Interviewer: The target is a chemotaxis protein from Roseobacteraceae, possibly a single domain of it: MTGGAIPLDRLMGRLSAELGTLEAIGGRVEVLVGDLVGQSGRAVPTDLQDLDLLVQSLRDLASFTQALSRSVPDTSVDATTGIAMLKLRRLRDALSGAAPETGQADHGDILF

The starting nanobody, numbered sequentially along its chain, is: EVQLVESGGGLVQAGGSLRLSCVASGIDLLLAVIAWYRQPPGNERDWVATIAGDYPSYADSVKGRFTVSRDNAKNTLYLQMNSLEPEDTATYYCWDPFSDIWGQGTLVTVSS

Predicted complex (target, then binder):
């Protein structure tokens, strides 16, 4: 059985990075939606406030997990079951610490 | 063919500033989600920042000191690093998480 234990501080750091990336994506969407609503001249809809809450929540969770990664004990955890439940392969790879293949883009791509 | 090429690394004194570039070809940075990572000597790559459109998200360790910006005419992403500390010494990479394309990295050394 391959050793699947992941240092807890590294796992938390990887989670923080994914949350920060989601914040950036959500923030971009929030700006685009806000611009469209502003052009309409209508009052800000409740759904836009929900998007703001989503973006701020992602920011706070990224900061929290980053801070936690610096304060957890020096231990490793078996995250195999939790990672296996993730549907997105990119997220499974990110949290498990899988290194991307070296060289050019080769996730099935041709080098041409 | 999609490529990301970092440049601008070098030796800088603590407290100094440096601006890194990530030149993209084969991908439109306006439409991409791009992250900056850094790899300190002998360590795993650490997340620095992600930008989606004009919306950035930063790791707490660099907030207020580092700024990401984009020049659309040159299809180039910048990382402005101010108030550098020896702990910022690392090879810095830009990365497109959706295509899993990394640049080759640029070395930043901060001396005390």
């Amino acid at each position: 059985m391959t050793g699947g234990a992941i240092p807890l501080d590294r796992l938390m750091g990887r989670l923080s990075a994914e949350l920060g990336t989601l914040e950036a994506i959500g923030g971009r969407v929030e700006v685009l939606v806000g611009d469209l609503v502003g052009q309409s001249g209508r009052a800000v809809p409740t759904d836009l406030q929900d998007l703001d809450l989503l973006v701020q929540s992602l920011r706070d969770l990224a900061s929290f997990t980053q801070a936690l990664s610096r304060s957890v004990p020096d231990t490793s955890v078996d995250a195999t079951t939790g990672i296996a439940m993730l549907k997105l392969r990119r997220l499974r790879d990110a949290l498990s610490g899988a290194a991307p293949e070296t060289g050019q883009a080769d996730h099935g791509d041709i080098l041409f | 063919e999609v490529q990301l090429v970092e440049s601008g690394g070098g030796l800088v004194q603590a407290g100094g500033s440096l601006r890194l570039s990530c030149v993209a070809s084969g991908i439109d940075l306006l439409l991409a989600v791009i992250a900056w990572y850094r790899q300190p000597p002998g360590n795993e790559r650490d997340w620095v920042a992600t930008i989606a459109g004009d919306y950035p998200s930063y790791a707490d360790s660099v907030k207020g000191r580092f700024t990401v910006s984009r020049d659309n005419a040159k299809n180039t992403l910048y990382l402005q690093m101010n108030s550098l500390e020896p702990e910022d010494t690392a090879t810095y990479y830009c990365w497109d998480p959706f295509s899993d394309i990394w640049g080759q990295g640029t070395l930043v050394t901060v001396s005390s």

Designer: All structures and binding effects here are computed rather than measured, and could be mistaken.

Interviewer: Does Tyr55→Gln, in the binder's CDR2, help or hurt?

Designer: It's predicted to hurt badly. Tyr55 lies against the target's helical Glu23, Ala24, Gly27 and Arg28, and hydrogen-bonds to its Arg59. With glutamine, no reliable binding arrangement emerges. It can hydrogen-bond too, but probably cannot replace the ring's broad surface and reach.

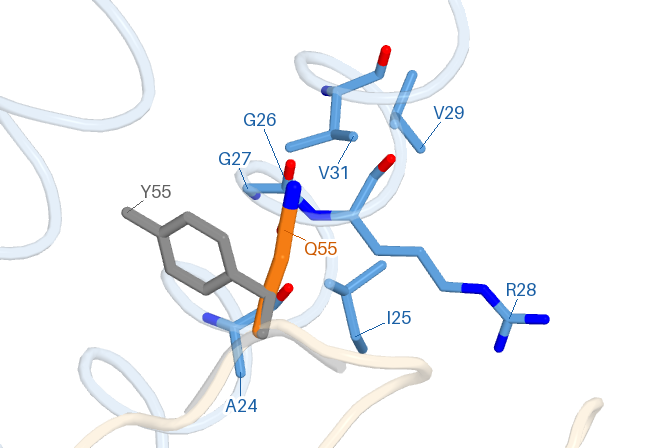
Tyr55→Gln laid onto the earlier pose near target Ala24, Gly27 and Arg28, with the old side chain gray, the new one orange and target residues blue. The close-ups each come from a single predicted structure, whose polar contacts are dashed; the text goes by what most predictions agree on, which may be fewer bonds.

Interviewer: Tell me if Leu30→Tyr, in CDR1, compromises binding.

Designer: No, predicted binding is about the same. Both residues hydrogen-bond to the target's Arg28 through their backbone, which may be why the side chain matters little. We keep leucine.

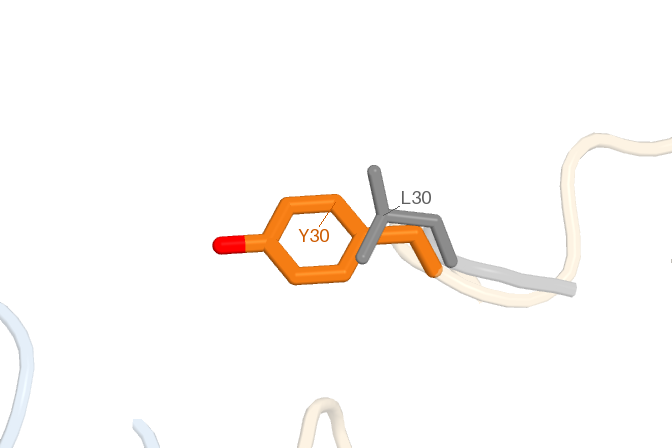
Leu30→Tyr, with no target residue close enough to be drawn.

Interviewer: How does the CDR3 variant Pro97→Glu stack up against the working design?

Designer: Far behind in predicted binding. Proline rests against the target's Arg90, and although glutamate might seem a natural partner for arginine, the complex becomes uncertain. Perhaps this spot prefers a nonpolar surface to a charge.

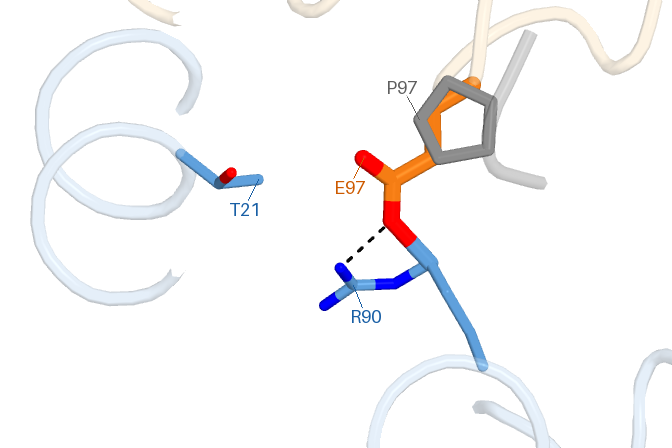
Pro97→Glu beside target Thr21 and Arg90.

Interviewer: State whether Pro97→Phe is favourable or unfavourable for binding.

Designer: Favourable, by prediction. Phenylalanine keeps the contact with the target's Arg90 and also reaches its Thr21 and Ile25. Covering that extra nonpolar surface seems to outweigh losing a backbone hydrogen bond from binder Arg45 to target Arg10. This becomes the working design.

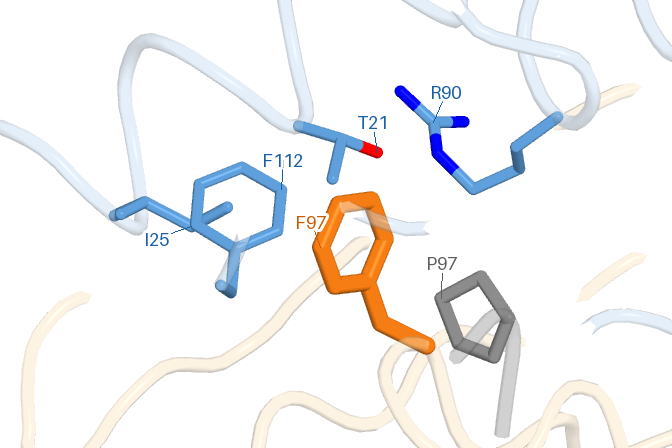
Pro97→Phe among target Thr21, Ile25 and Arg90.

Interviewer: After Gly53→Trp in CDR2, with Phe98→Val and Asp100→Tyr in CDR3, does the binder attach better?

Designer: No, it's expected to attach far less well. Gly53 and Phe98 only graze the target's Arg28, and Asp100 its Ala105, yet the variant finds no dependable placement. Those faint contacts don't explain the drop, so we drop all three swaps without blaming one.

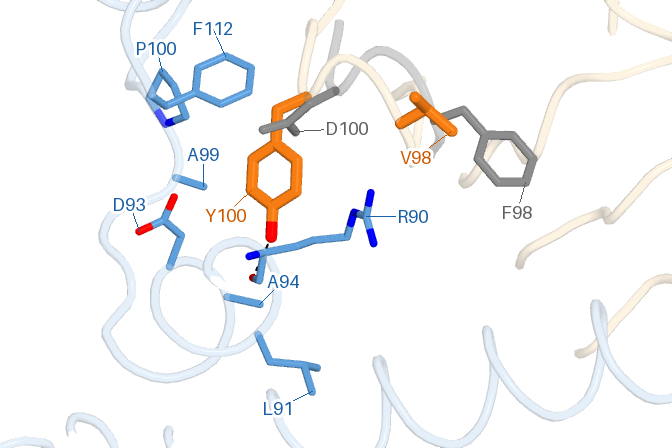
Asp100→Tyr and Phe98→Val near target Arg90, Leu91 and Pro100.

Interviewer: Would Gly53→Phe, Ser57→Gln and Phe97→Tyr hurt how the binder sticks?

Designer: Yes, they're predicted to hurt greatly, leaving its position unresolved. Ser57, in CDR2, hydrogen-bonds to the target's Glu23 and Gly20 backbone, where glutamine may be too long. A ring replacing Gly53 near target Arg28, or a hydroxyl added near target Ile25, could also be responsible.

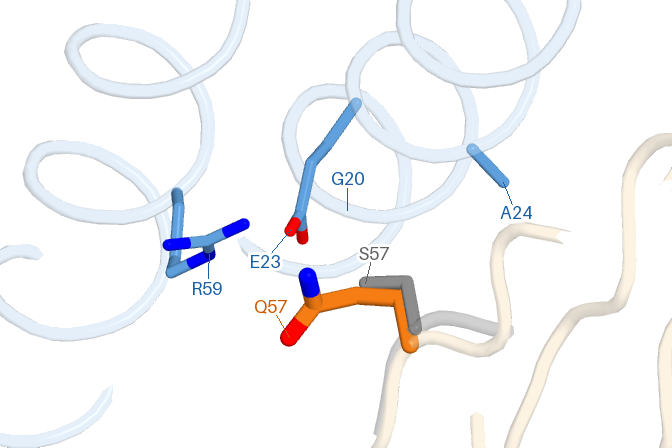
Ser57→Gln laid onto the earlier pose near target Gly20, Glu23 and Ala24.

Interviewer: Do Asp28→Thr and Ala32→Ser in CDR1, together with Ser57→Ala, help or hurt?

Designer: Neither, in the prediction. Binder position 28 has no lasting target contact either way, while position 32 trades a backbone hydrogen bond to target Arg28 for a glancing touch. Ala57 gives up serine's hydrogen bonds and nestles against target Glu23 and Ala24. The binder also loses Tyr55's bond to Glu23, and contacts from its Arg45 to Pro100 and its Asp60 to Gln66. The working design stays unchanged.

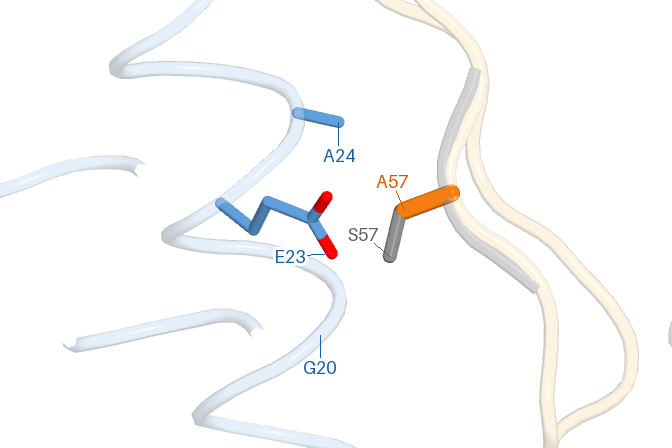
Ser57→Ala beside target Gly20, Glu23 and Ala24.

Interviewer: Tell me if Ala32→Trp, Thr50→Asn and Tyr55→Ile compromise binding.

Designer: Yes, predicted binding is severely compromised, with no trustworthy docking. Thr50, in CDR2, hydrogen-bonds to the target's Thr21 and fits against its Ala24. Isoleucine cannot make Tyr55's side-chain bonds to target Glu23 and Arg59, and tryptophan adds bulk where Ala32 meets target Arg28. Any of these could matter.

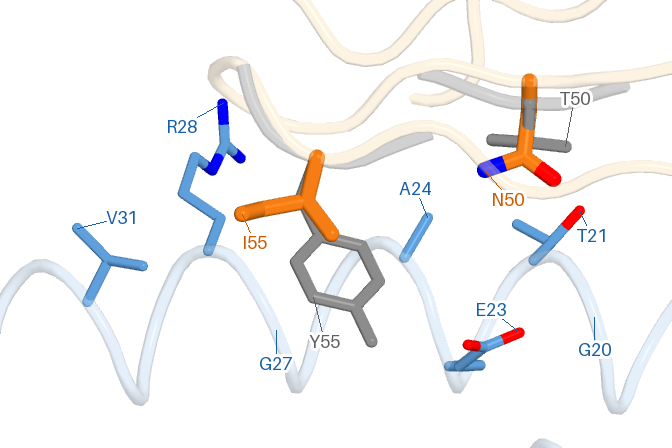
Tyr55→Ile and Thr50→Asn laid onto the earlier pose near target Thr21, Glu23 and Ala24.

Interviewer: How does a variant with Leu31→Glu in CDR1, Thr50→Phe and Tyr55→Trp stack up?

Designer: Far behind the working design in computed binding, and without a clear binding mode. Leu31's backbone bonds to the target's Arg28, and a new charge might disturb that loop. Phenylalanine removes the hydroxyl facing target Thr21, while tryptophan keeps an aromatic surface but lacks tyrosine's hydroxyl. Their effects can't be separated.

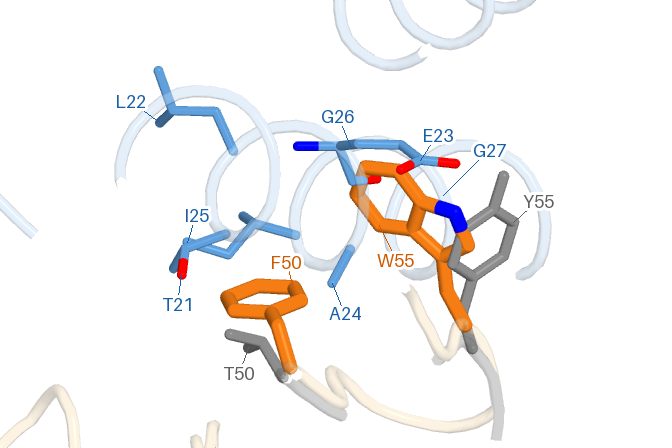
Tyr55→Trp and Thr50→Phe laid onto the earlier pose near target Thr21, Ala24 and Gly27.

Interviewer: State whether Ala32→Ser alone is favourable or unfavourable.

Designer: Strongly unfavourable, as modelled. Ala32's backbone bonds to the target's Arg28, and with serine the complex can't be placed reliably. Yet this swap was tolerated alongside Asp28→Thr and Ser57→Ala. The contacts don't explain the difference, so its effect may depend on context.

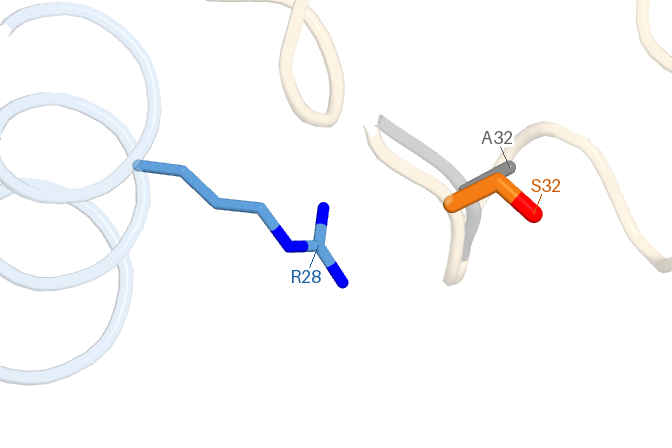
Ala32→Ser beside target Arg28.

Interviewer: Does the binder attach better after Val33→Gln in CDR1, Tyr55→Leu and Phe97→Lys?

Designer: No, predicted attachment is much poorer, with no settled arrangement. Val33 and Phe97 both cover the target's Ile25, so polar replacements probably suit it badly, and lysine brings a positive charge near target Arg90. Leucine also removes Tyr55's ring and hydroxyl, so there are several suspects.

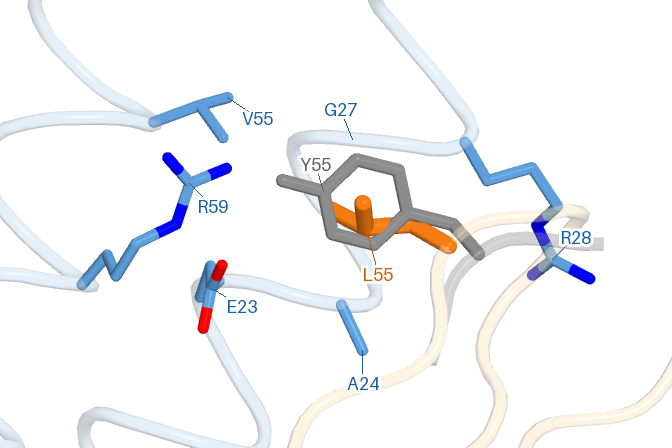
Tyr55→Leu laid onto the earlier pose near target Glu23, Ala24 and Arg59.

Interviewer: Would Ser57→Ala, with Phe98→Tyr and Ser99→Thr in CDR3, hurt how it sticks?

Designer: No, they should help, according to the prediction. Ala57 again replaces hydrogen bonds with a close fit against target Glu23 and Ala24. Tyr98 brushes target Arg90 as well as Arg28, and position 99 stays without a consistent partner. The binder's Tyr55 loses its bond to Glu23, and its Asp60 loses contact with Gln66. These contacts don't clearly explain the gain, but all three swaps enter the working design.

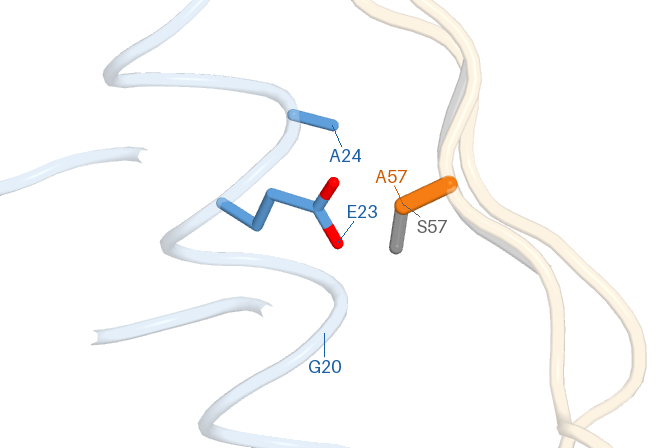
Ser57→Ala near target Gly20, Glu23 and Ala24.

Interviewer: Do Gly53→Asp, Tyr55→Asp and Ala57→Leu help or hurt?

Designer: They hurt heavily in the prediction, and the fit becomes doubtful. Aspartate at 55 replaces the ring with a negative charge near the target's Glu23, and leucine may crowd the helix where Ala57 sits. Any attraction between the new Asp53 and target Arg28 appears insufficient to compensate.

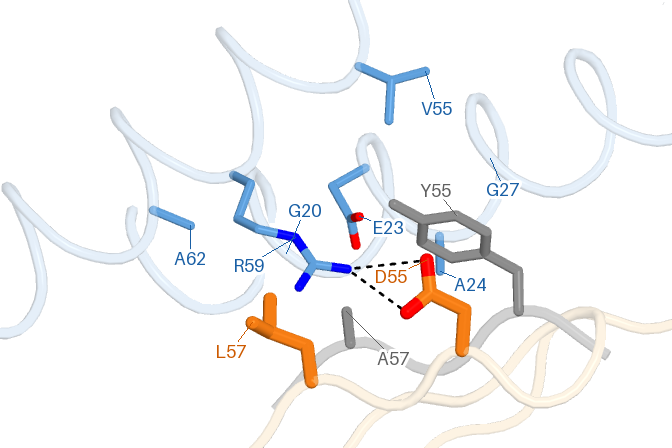
Tyr55→Asp and Ala57→Leu near target Glu23, Ala24 and Arg59.

Interviewer: Tell me if Leu30→Gln, Ala57→Tyr and Phe97→Pro compromise binding.

Designer: Yes, the predicted loss is large, with no convincing complex. Leu30 only skims the target's Arg28. Phe97 touches target Thr21, Ile25 and Arg90, and now bonds to Arg90 through its backbone. Proline covered less, but the starting design tolerated it, so crowding by Tyr57 against target Glu23 and Ala24 may contribute.

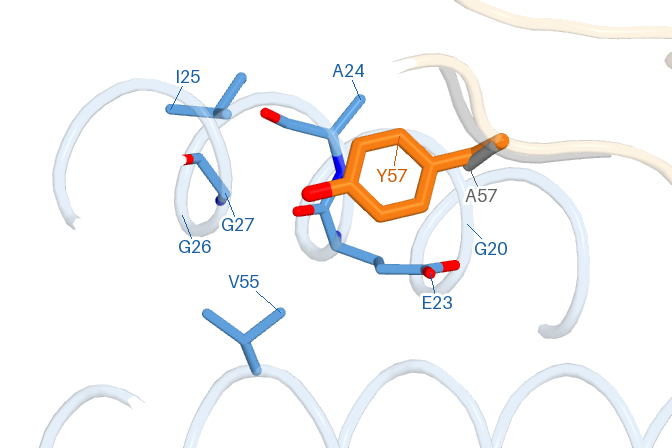
Ala57→Tyr laid onto the earlier pose near target Gly20, Glu23 and Ala24.

Interviewer: How does a variant with Asp28→Thr, Pro56→Ile in CDR2 and Phe97→Met stack up?

Designer: Ahead of the working design in predicted binding. Binder positions 28 and 56 hold no regular target contact before or after. Flexible, nonpolar Met97 still covers target Ile25 and Arg90, though the Thr21 contact and backbone bond go. The binder's Tyr55 regains its bond to target Glu23 and reaches target Val55. Replacing the neighbouring proline might let it settle better, but no swap is isolated. All three carry forward.

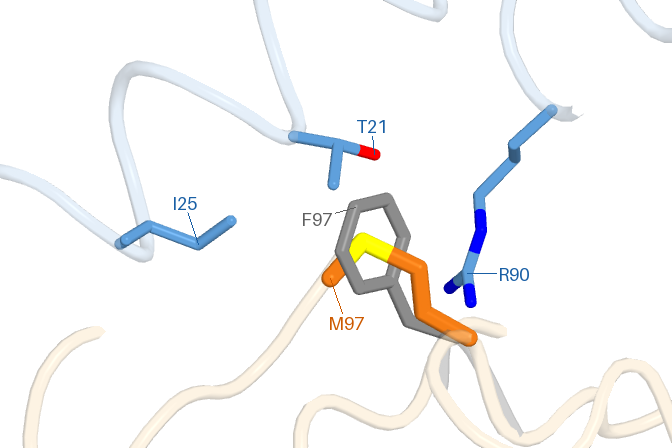
Phe97→Met near target Thr21, Ile25 and Arg90, with the old binder laid onto the new pose.

Interviewer: State whether Leu31→Ile, Thr50→Ala and Tyr98→Arg are favourable or unfavourable.

Designer: Very unfavourable, by prediction, with no secure placement. Alanine cannot make Thr50's hydrogen bond to the target's Thr21. Branched isoleucine might shift the backbone that bonds to target Arg28, and Arg98 could repel that same arginine. The cause remains open, and none is kept.

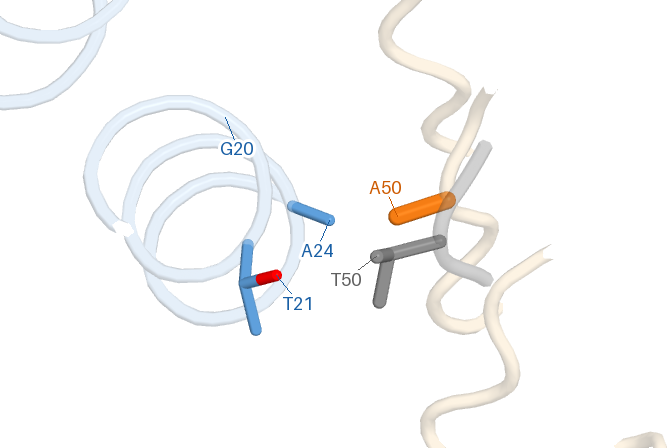
Thr50→Ala near target Gly20, Thr21 and Ala24.

Interviewer: Which design comes out best overall?

Designer: The one carrying Asp28→Thr, Pro56→Ile, Ser57→Ala, Pro97→Met, Phe98→Tyr and Ser99→Thr. Its predicted binding is far better than the start's, and its interface is modelled with confidence: EVQLVESGGGLVQAGGSLRLSCVASGITLLLAVIAWYRQPPGNERDWVATIAGDYIAYADSVKGRFTVSRDNAKNTLYLQMNSLEPEDTATYYCWDMYTDIWGQGTLVTVSS

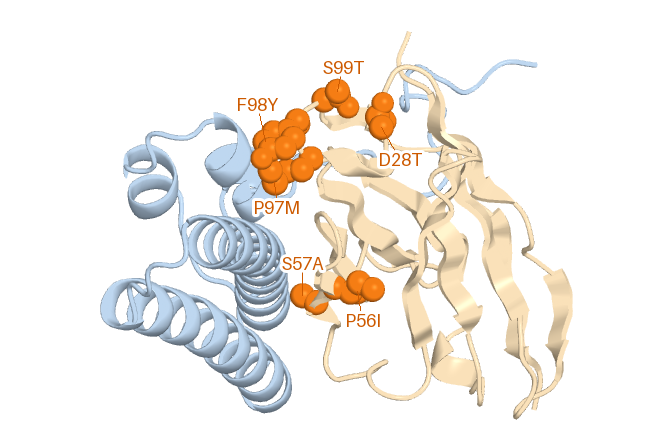
The final complex, with the target pale blue, the binder pale orange and side chains that differ from the start as orange spheres.

Interviewer: What does this target want from a binder?

Designer: The predictions favour a close fit along its helix from Ala17 to Arg28. Keep the binder's Tyr55, whose ring covers the helix and whose hydroxyl can bond to target Glu23 and Arg59. Keep Thr50 for target Thr21, and a small residue, alanine or serine, at 57. Target Ile25 and Arg90 suit a sizeable nonpolar side chain at binder position 97, methionine or phenylalanine, with Val33 also covering Ile25. The binder's Ala52 and Leu31 backbone meet target Arg28.

The framework contributes too, though no variant tests it: Glu44 forms salt bridges with target Arg10 and Arg14, Trp47 covers target Ala17 and Gly20, and Asp60 hydrogen-bonds to target Ser63.

The predictions argue against replacing Tyr55, putting a charge at 97 or changing Ala32 alone. Bulk at 53 or 57 and any change to Thr50 also look risky, though that evidence comes only from combined swaps.